# Mutating an antibody Fv against a bacterial MmcQ/YjbR family protein

The target is a bacterial MmcQ/YjbR family DNA-binding protein: MITPDDFRRLALALPQAVEGAHMGTVDFRCGKIFATLGNPDGAWAMVKLTPDQQEMRVAAEPEIFTPVPGGWGRGGATRLRLAACDEATARGALLDAWRNVAPKKLLGANV

The starting antibody Fv, numbered sequentially along each chain, is: VH: EVQLVQSGAEVKKPGSSVKVSCKASGGTFNKYEISWVRQAPGQGLEWMGVILLKYGTTNYAQKFQGRVTITADESTSTAYMELSSLRSEDTAVYYCARPGYFSPGEISWGQGTLVTVSS VL: NFMLTQPHSVSESPGKTVTISCTRSSGSIGDDRVQWYQQRPGSAPTTVIYEDDKRLSGVPDRFSGSIDSSSNSASLTISGLKTEDEADYYCQSSDLYTQGDVFGGGTKLTVL

Co-folded model of the target and the binder:
Amino acid sequence: MITPDDFRRLALALPQAVEGAHMGTVDFRCGKIFATLGNPDGAWAMVKLTPDQQEMRVAAEPEIFTPVPGGWGRGGATRLRLAACDEATARGALLDAWRNVAPKKLLGANV
Amino acid sequence: EVQLVQSGAEVKKPGSSVKVSCKASGGTFNKYEISWVRQAPGQGLEWMGVILLKYGTTNYAQKFQGRVTITADESTSTAYMELSSLRSEDTAVYYCARPGYFSPGEISWGQGTLVTVSS
Amino acid sequence: NFMLTQPHSVSESPGKTVTISCTRSSGSIGDDRVQWYQQRPGSAPTTVIYEDDKRLSGVPDRFSGSIDSSSNSASLTISGLKTEDEADYYCQSSDLYTQGDVFGGGTKLTVL
């Protein structure tokens, strides 16, 4: 439904978002990492949600969202299946993740 | 409290496979994940992989990719780890665990399963 | 992947304090939560510290965990050492990029 390039474009549209890479995995940062692309493979992205946000999205759209296994997933990190995801859902999940890491002054200026 | 009970010790020949079970009881099933960790004699703990019991999703350490398969049966709250193409260096105690990320009542280690690979 | 480096062994007298270090090779130690496990000879590991500094129920308050960003390390501190504290100790964290767990090499604590 969306491509890796679509996800990348949506991530980089968020205020002060920058792209990086680590060990061949693309990441997106607003100071801190809020998303990655290509892990475990090219079918998947990851968004750093809160545990409550993760629970809601996994329950609502289990074909799109599944927790990352392990400690990161219990902290809210969530895999997003690109082929099952539409642009609006990806944008919403990316916004949630970005808001979770964005500097407080940036959030206050726009809320 | 979560308890993890593993299957018994096994002796295997090189080139064969082993399948170890790990039954979880107590605690909240929907929050179960099971990690597999092994320990060769006199060595440290080595992470092998993990499964989310509710979703069946897995992640494996690169070293074991292609040889390890972790599965689960939600109806019995049981996880399984199968290691194929066994070698003598696979002789170890195999543990299942919930190593304690954010729900202390669900932190648990299984008792361990000795797998001996000998010709 | 990053590595977690622990001293191979430490020793100290009963009643004294020991600190076991766990240094992360790349990325920040503060990026994920650190657990500490105790393993007595012939036994399965048990969790003593989770989420950096929280004690599991039943763990004496003389066990404490801490994070030091400047040295990029976690520490397990055991005060008032007792002979029953003699065990192997492992730190553990998770790698965001591989989404797997990483264990330290383990530290043998001897109480002399």
């Amino acid at each position: 439904m969306i491509t890796p390039d679509d996800f990348r474009r949506l991530a980089l549209a968020l205020p002060q978002a920058v792209e990086g890479a680590h060990m061949g995995t693309v990441d997106f940062r607003c100071g801190k990492i809020f998303a990655t692309l290509g892990n475990p493979d090219g079918a998947w992205a990851m968004v750093k949600l809160t545990p409550d946000q993760q629970e809601m999205r996994v329950a609502a759209e289990p074909e799109i969202f599944t927790p990352v296994p392990g400690g990161w997933g219990r902290g809210g990190a969530t895999r997003l299946r690109l082929a099952a995801c539409d642009e609006a859902t990806a944008r919403g999940a990316l916004l949630d993740a970005w808001r979770n890491v964005a500097p407080k002054k940036l959030l206050g200026a726009n809320v | 409290e979560v308890q993890l009970v593993q299957s018994g010790a096994e002796v295997k020949k090189p080139g064969s496979s082993v399948k170890v079970s790990c039954k979880a009881s107590g605690g909240t099933f929907n929050k179960y994940e099971i990690s597999w960790v092994r320990q060769a004699p006199g060595q440290g703990l080595e992470w092998m992989g993990v499964i989310l019991l509710k979703y069946g999703t897995t992640n494996y350490a690169q070293k074991f990719q292609g040889r390890v398969t972790i599965t689960a049966d939600e109806s019995t709250s049981t996880a399984y780890m199968e290691l194929s193409s066994l070698r003598s260096e696979d002789t170890a105690v195999y543990y299942c665990a919930r190593p304690g990320y954010f729900s202390p009542g669900e932190i648990s280690w299984g008792q361990g399963t000795l797998v001996t690979v000998s010709s | 992947n990053f590595m977690l480096t622990q001293p191979h062994s430490v020793s100290e007298s009963p009643g004294k304090t020991v600190t076991i270090s766990c240094t992360r090779s790349s990325g920040s130690i503060g990026d994920d939560r650190v657990q500490w496990y105790q393993q007595r000879p012939g036994s399965a590991p048990t969790t003593v510290i989770y989420e950096d500094d929280k004690r599991l129920s039943g763990v004496p308050d003389r066990f404490s965990g801490s994070i030091d960003s400047s040295s990029n390390s976690a520490s397990l501190t055991i005060s008032g050492l007792k002979t029953e504290d003699e065990a192997d100790y492992y730190c553990q964290s998770s790698d965001l990029y591989t989404q797997g767990d990483v264990f330290g090499g383990g530290t043998k604590l001897t109480v002399l």

Every structure and binding outcome here is a computed prediction, with no experiment behind it.

## Step 1: heavy-chain Thr57Ser + light-chain Thr98Glu

What happens to binding with these two mutations? It is predicted to decrease, so the starting design remains the template, the best design so far.

Heavy-chain Thr57 only grazes target Thr66 and Pro69, and light-chain Thr98 grazes target Asn39. The mutant cannot be placed reliably on the target, and such faint contacts do not explain why.

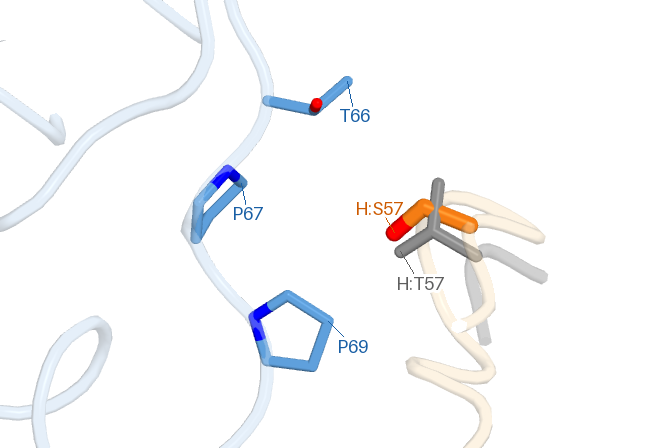
Heavy-chain Thr57Ser near target Thr66, Pro67 and Pro69, with the old side chain gray, the new one orange and target residues blue. Throughout, dashed lines are the polar contacts of just the one model drawn; the discussion ignores those that don't recur across predictions.

## Step 2: light-chain Leu96Val

Is Leu96Val a gain, a loss or a wash? A predicted wash, and the template keeps leucine.

Leucine nestles against target Ile33, Met46 and Trp72. The shorter valine loses Met46 but holds the others. Meanwhile, light-chain Asp31 gains a salt bridge to target Arg29 and heavy-chain Val50 meets target Gly70, which may compensate.

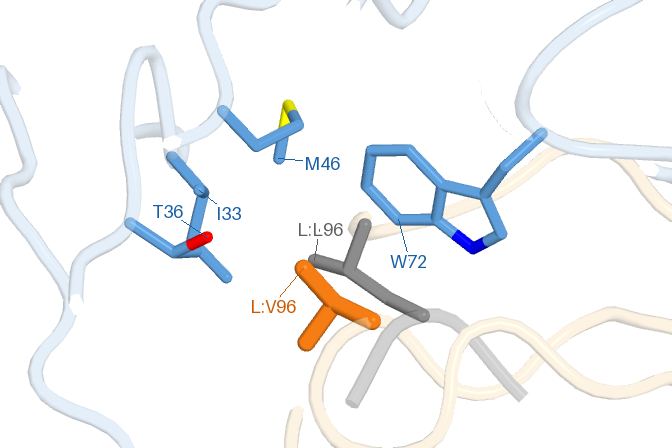
Light-chain Leu96Val among target Ile33, Thr36, Met46 and Trp72.

## Step 3: heavy-chain Asn59Leu + light-chain Ser94Ile

Does this pair hurt binding? Yes, predicted binding suffers, and neither mutation is kept.

Heavy-chain Asn59 rests against target Pro69, and light-chain Ser94 makes a backbone hydrogen bond to target Trp72. The mutant has no dependable pose. Isoleucine could make the same backbone bond, so any harm from it may come from its branched bulk.

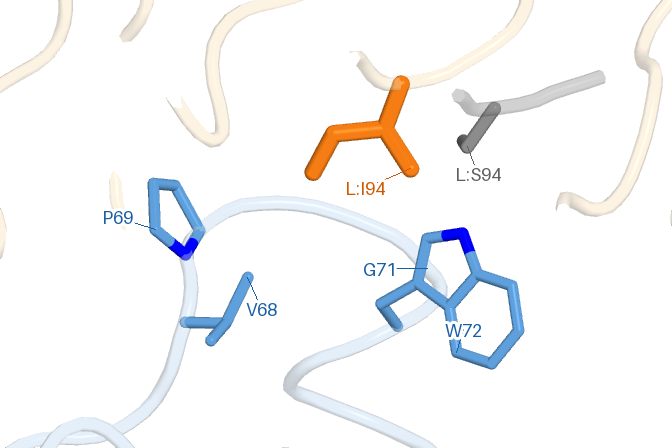
Light-chain Ser94Ile with target Val68, Pro69, Gly71 and Trp72.

## Step 4: heavy-chain Val50Phe + light-chain Thr98Tyr

What is the effect of adding these aromatic rings? Unfavourable: modelled binding weakens, and the template stands.

Heavy-chain Val50 sits against target Pro69, while light-chain Thr98 hardly reaches the target. No convincing complex emerges with the rings in place. Phenylalanine may crowd the proline, though the tyrosine could also be responsible.

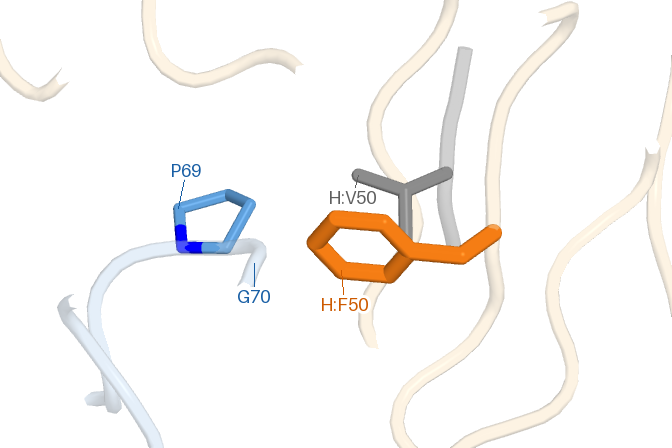
Heavy-chain Val50Phe beside target Pro69 and Gly70.

## Step 5: heavy-chain Tyr101Asn

Is Tyr101Asn harmful or helpful? Helpful, according to the prediction, and this design becomes the template.

The CDR-H3 tyrosine lies against target Gly71 and Arg74, whereas asparagine makes no lasting target contact. Lost contacts do not explain a gain. One possibility is that the tyrosine fits awkwardly and its removal lets the loop settle.

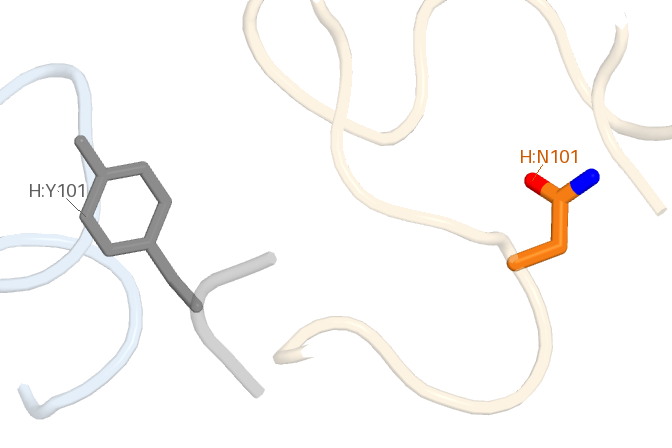
Heavy-chain Tyr101Asn, with the old binder laid onto the new pose and no target residue close enough to draw.

## Step 6: heavy-chain Tyr55Phe + light-chain Asp95Trp

How does this pair compare with the template? It is expected to underperform by a wide margin and is dropped.

Heavy-chain Tyr55 covers target Val58, Thr66 and Pro67, and light-chain Asp95 just brushes target Trp72. The mutant's placement is uncertain, so the cost could lie in the missing hydroxyl, the bulky new indole or both.

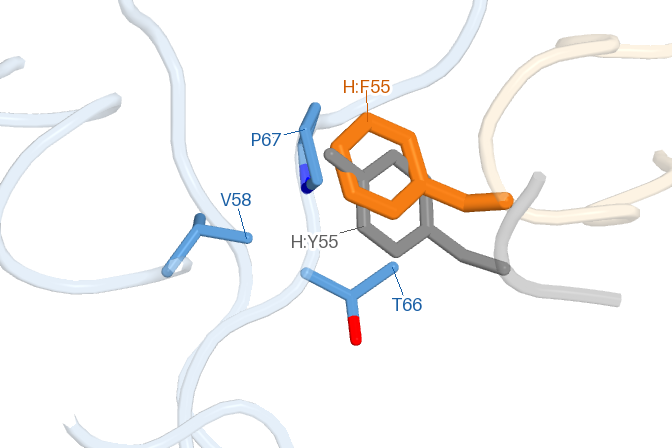
Heavy-chain Tyr55Phe with target Val58, Thr66 and Pro67.

## Step 7: heavy-chain Tyr32Lys + Leu52Val

What do these heavy-chain mutations do to binding? Predicted binding falls sharply, and the template is unchanged.

In the template, Tyr32 leans on target Arg74, and Leu52 spans target Pro67 and Pro69. The mutant finds no reliable pose. Lysine may repel the arginine, and valine may be too short to bridge the prolines.

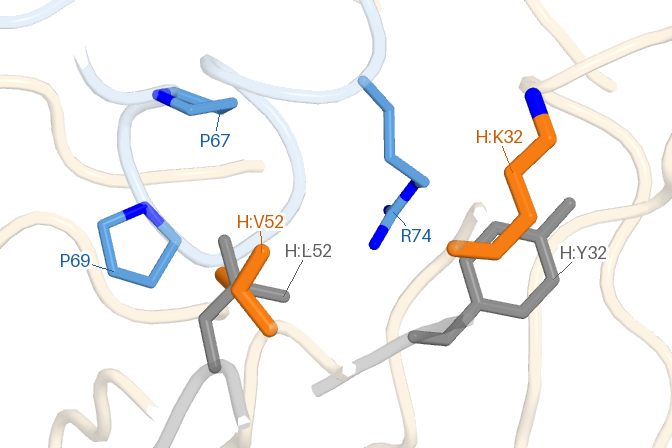
Heavy-chain Leu52Val and Tyr32Lys with target Pro67, Pro69 and Arg74.

## Step 8: heavy-chain Pro99Trp + Asn101Phe

Gain, loss or wash for this CDR-H3 pair? A predicted gain, and both mutations join the template.

Trp99 keeps the proline's contact with target Arg74. Phe101 reaches target Pro67, Gly73 and Arg74, where asparagine had no steady partner, and heavy-chain Glu33 gains a hydrogen bond to the backbone of target Gly70.

Aromatic faces suit both proline rings and arginine's flat, charged tip, which may explain the gain, although neither mutation is tested alone. It also suggests that step 5 reflects no general dislike of rings at position 101.

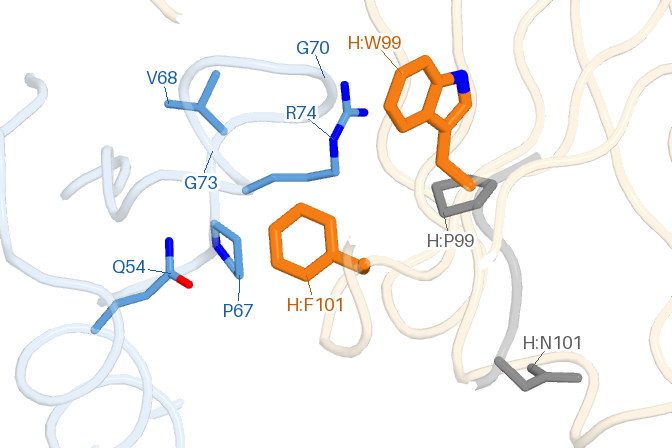
Heavy-chain Asn101Phe and Pro99Trp near target Pro67, Gly73 and Arg74, with the old binder laid onto the new pose.

## Step 9: light-chain Arg33Tyr + Thr98Asp

Do these light-chain mutations hurt? Yes, computed binding suffers, so they are left behind.

Arg33 donates a hydrogen bond to the backbone of target Gly71, while tyrosine merely skims target Gly75. Asp98 loses the threonine's faint touch on target Met23.

Packing also disappears between heavy-chain Leu52 and target Pro69, light-chain Asn1 and target Met23, and light-chain Tyr97 and target Asp27, suggesting a wider shift.

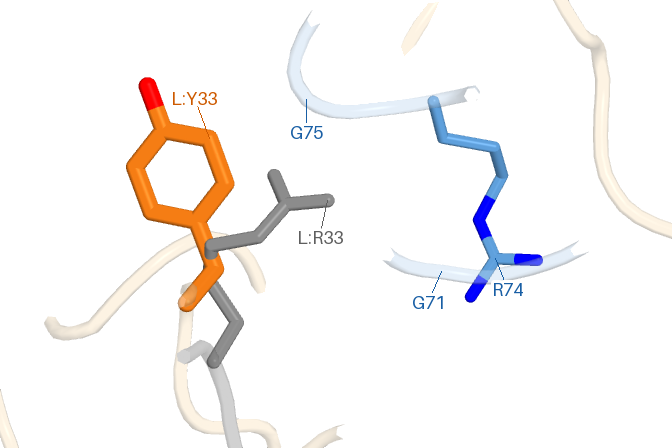
Light-chain Arg33Tyr near target Gly71, Arg74 and Gly75.

## Step 10: heavy-chain Phe102Arg + light-chain Gln99Leu

What effect does this pair have? Favourable: predicted binding improves, and both are carried forward.

Heavy-chain Phe102 has no steady contact in the template, whereas arginine hydrogen-bonds to target Gln54. Light-chain Leu99 gives up the glutamine's hydrogen bond to target Arg79, keeps target Val68 and adds target Trp72. Each plausibly suits its surroundings better, one polar and one greasy, but their contributions cannot be separated.

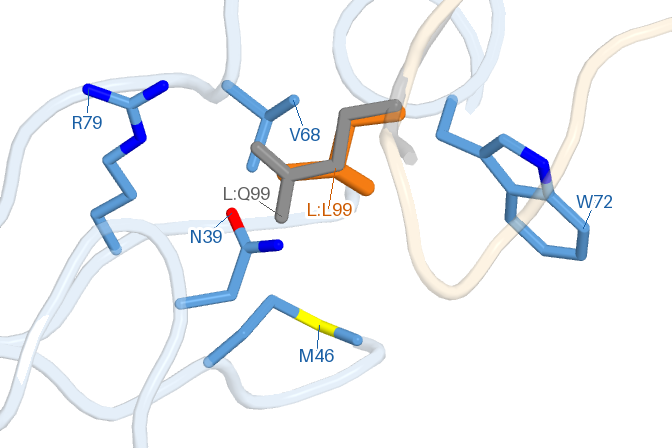
Light-chain Gln99Leu with target Val68, Trp72 and Arg79.

## Step 11: heavy-chain Val50Glu + light-chain Asp95Lys

Are these charge changes harmful or helpful? Very harmful, the prediction says, and the template stays.

Heavy-chain Glu50 still meets target Pro69, but probably pays for putting a charge against a nonpolar ring. In the light chain, the backbone hydrogen bond to target Trp72 passes from Ser94 to Lys95, and Asp32 also bonds to that tryptophan. However, light-chain Leu96 loses target Ile33 and Met46, packing that the new bonds may not replace.

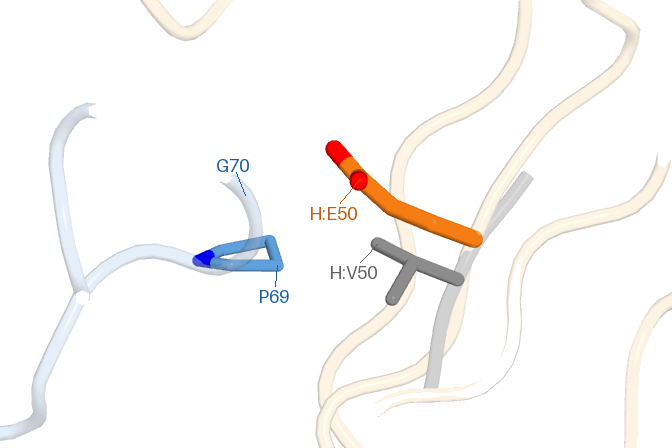
Heavy-chain Val50Glu beside target Pro69 and Gly70.

## Step 12: heavy-chain Val50Tyr + Arg102Leu

How does this mutant measure up to the template? It is predicted to fall far short and is set aside.

No trustworthy pose emerges. Leucine cannot reproduce the arginine's hydrogen bond to target Gln54, and tyrosine may be too large for valine's place against target Pro69. Steps 4 and 11 also fit a preference for something small and nonpolar at position 50, though each includes another mutation.

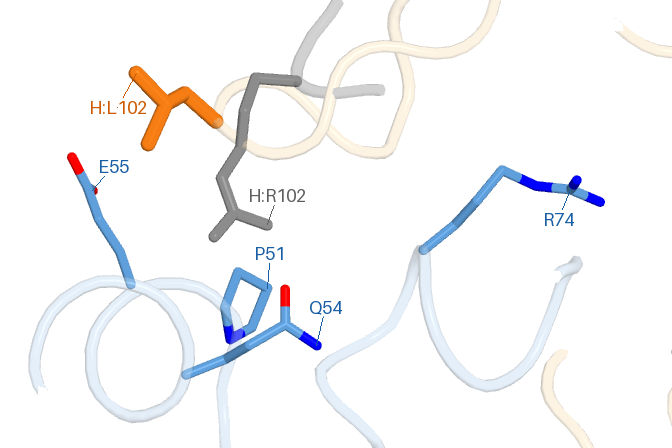
Heavy-chain Arg102Leu with target Pro51, Gln54, Glu55 and Arg74.

## Step 13: heavy-chain Tyr55Asp + Trp99Leu

What happens when these two rings are replaced? Modelled binding drops steeply, so the template keeps both.

Tyr55 lies across target Val58, Thr66 and Pro67, but aspartate only brushes Thr66. Leu99 retains the contact with target Arg74. Elsewhere, heavy-chain Leu52 loses target Pro67 and light-chain Leu96 picks up target Thr36. A short, charged side chain seems poor cover for the largely nonpolar patch under Tyr55.

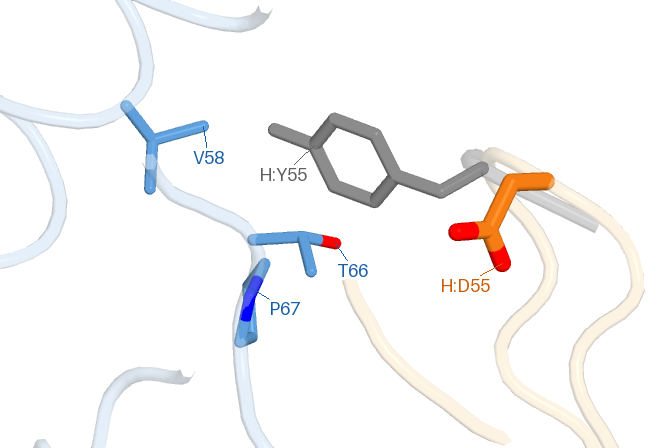
Heavy-chain Tyr55Asp with target Val58, Thr66 and Pro67.

## Step 14: heavy-chain Tyr55Leu + light-chain Asp95Ser

Is this pair a gain, a loss or a wash? A large predicted loss, and it is not kept.

Heavy-chain Leu55 holds target Pro67 but loses Val58 and Thr66, suggesting that greasiness alone is not enough. Light-chain Ser95, like the aspartate, only grazes target Trp72.

Light-chain Leu96 loses target Met46, and light-chain Tyr97 loses its packing against target Asp27 and its hydrogen bond to target Arg29. New salt bridges, from heavy-chain Arg102 to target Glu55 and light-chain Asp31 to target Arg29, apparently cannot compensate.

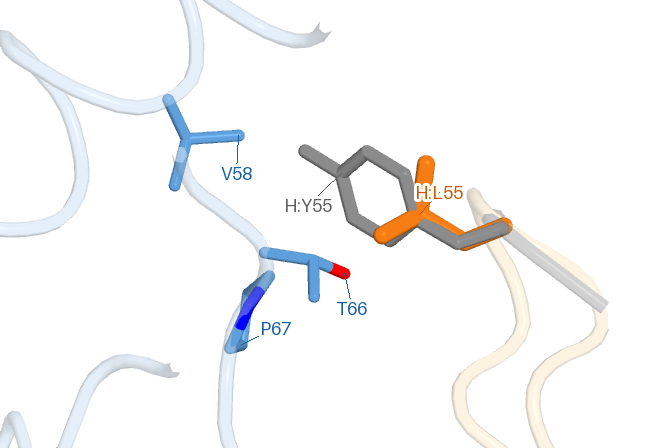
Heavy-chain Tyr55Leu with target Val58, Thr66 and Pro67.

## Step 15: heavy-chain Leu52Gln + light-chain Tyr97Lys

Does this combination hurt binding? Yes, predicted binding suffers badly, and the template holds.

Light-chain Tyr97 fits against target His22, Thr25, Asp27 and Ile33, and hydrogen-bonds to Asp27 and Arg29. Lysine trades all that for contact with target Met23, keeping only the backbone bond to target Asn39.

Heavy-chain Gln52 stays on target Pro69 and swaps packing against Pro67 for a bond to its backbone. The lost tyrosine looks the likelier cause, though it is not tested alone.

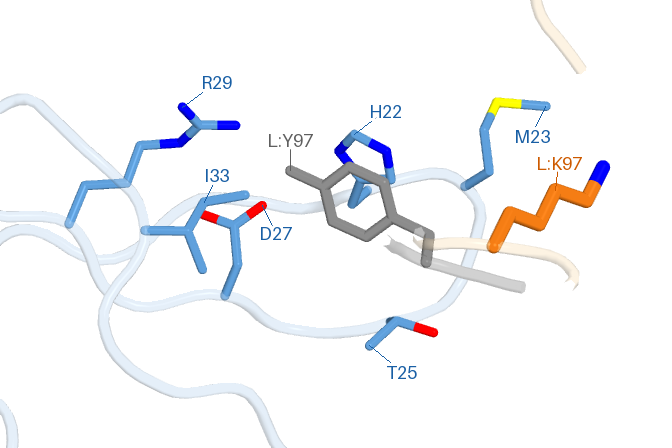
Light-chain Tyr97Lys among target His22, Met23, Thr25, Asp27, Arg29 and Ile33.

## Step 16: light-chain Arg33Lys

What is the effect of Arg33Lys? Neutral: predicted binding is about the same, and arginine stays.

In this template the arginine only skirts target Gly71, Arg74 and Gly75, and lysine has no steady contact. With the hydrogen bond seen in step 9 already absent, there seems little to lose.

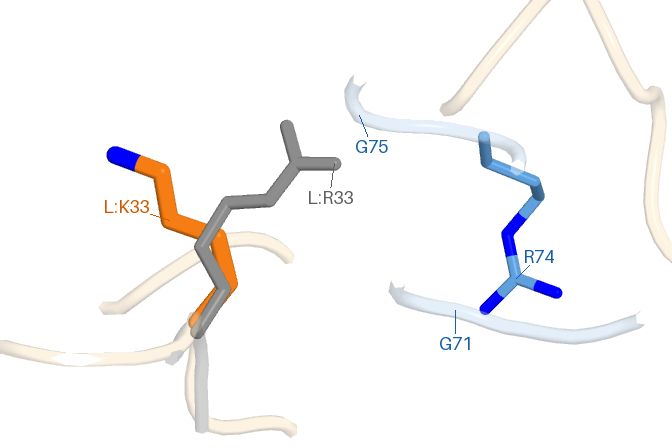
Light-chain Arg33Lys near target Gly71, Arg74 and Gly75.

## Step 17: heavy-chain Gly100Trp

Is Gly100Trp harmful or helpful? Strongly harmful in the prediction, so glycine remains.

Glycine lightly touches target Arg74, and tryptophan finds no lasting partner. Heavy-chain Glu33 gains packing against that arginine, but light-chain Tyr97 no longer packs against target Asp27 and Ile33. CDR-H3 may need glycine's small size or flexibility to seat the antibody.

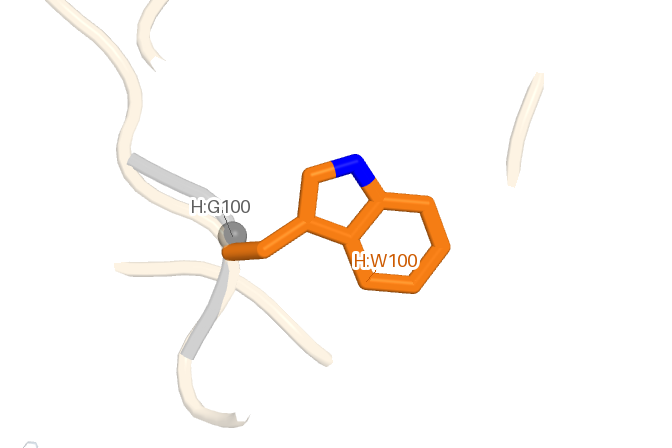
Heavy-chain Gly100Trp, with no target residue close enough to draw.

## The final design

The best design comes from step 10 and carries heavy-chain Pro99Trp + Tyr101Phe + Phe102Arg and light-chain Gln99Leu. It is predicted to bind far better than the start, with a confidently modelled interface.

Its sequence is: VH: EVQLVQSGAEVKKPGSSVKVSCKASGGTFNKYEISWVRQAPGQGLEWMGVILLKYGTTNYAQKFQGRVTITADESTSTAYMELSSLRSEDTAVYYCARWGFRSPGEISWGQGTLVTVSS VL: NFMLTQPHSVSESPGKTVTISCTRSSGSIGDDRVQWYQQRPGSAPTTVIYEDDKRLSGVPDRFSGSIDSSSNSASLTISGLKTEDEADYYCQSSDLYTLGDVFGGGTKLTVL

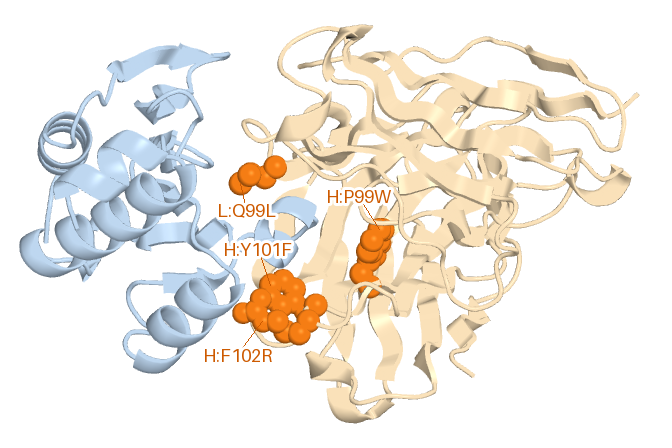
The final complex, with the target pale blue, the binder pale orange and side chains that differ from the start as orange spheres.

## What this target wants from a binder

The predictions favor nonpolar cover for the target's Pro67 and Pro69 region: a compact valine at heavy-chain 50, leucine at 52 and tyrosine at 55. Around target Arg74, they favor aromatic heavy-chain Trp99 and Phe101 alongside a salt bridge from heavy-chain Glu33. Heavy-chain Arg102 supplies a long hydrogen-bond donor for target Gln54.

On the light chain, they favor leucines at 96 and 99 around target Trp72, with valine tolerated at 96, and a preserved backbone bond from Ser94. Light-chain Tyr97 offers both a ring for packing and a hydroxyl for target Asp27 and Arg29.

They disfavor tryptophan at heavy-chain 100. Designs also fare worse with bulk or charge at heavy-chain 50, or with replacements at heavy-chain 52 and 55 or light-chain 95, 97 and 98. Those warnings all come from paired mutations, so they mark positions to treat cautiously without fixing the blame on any one.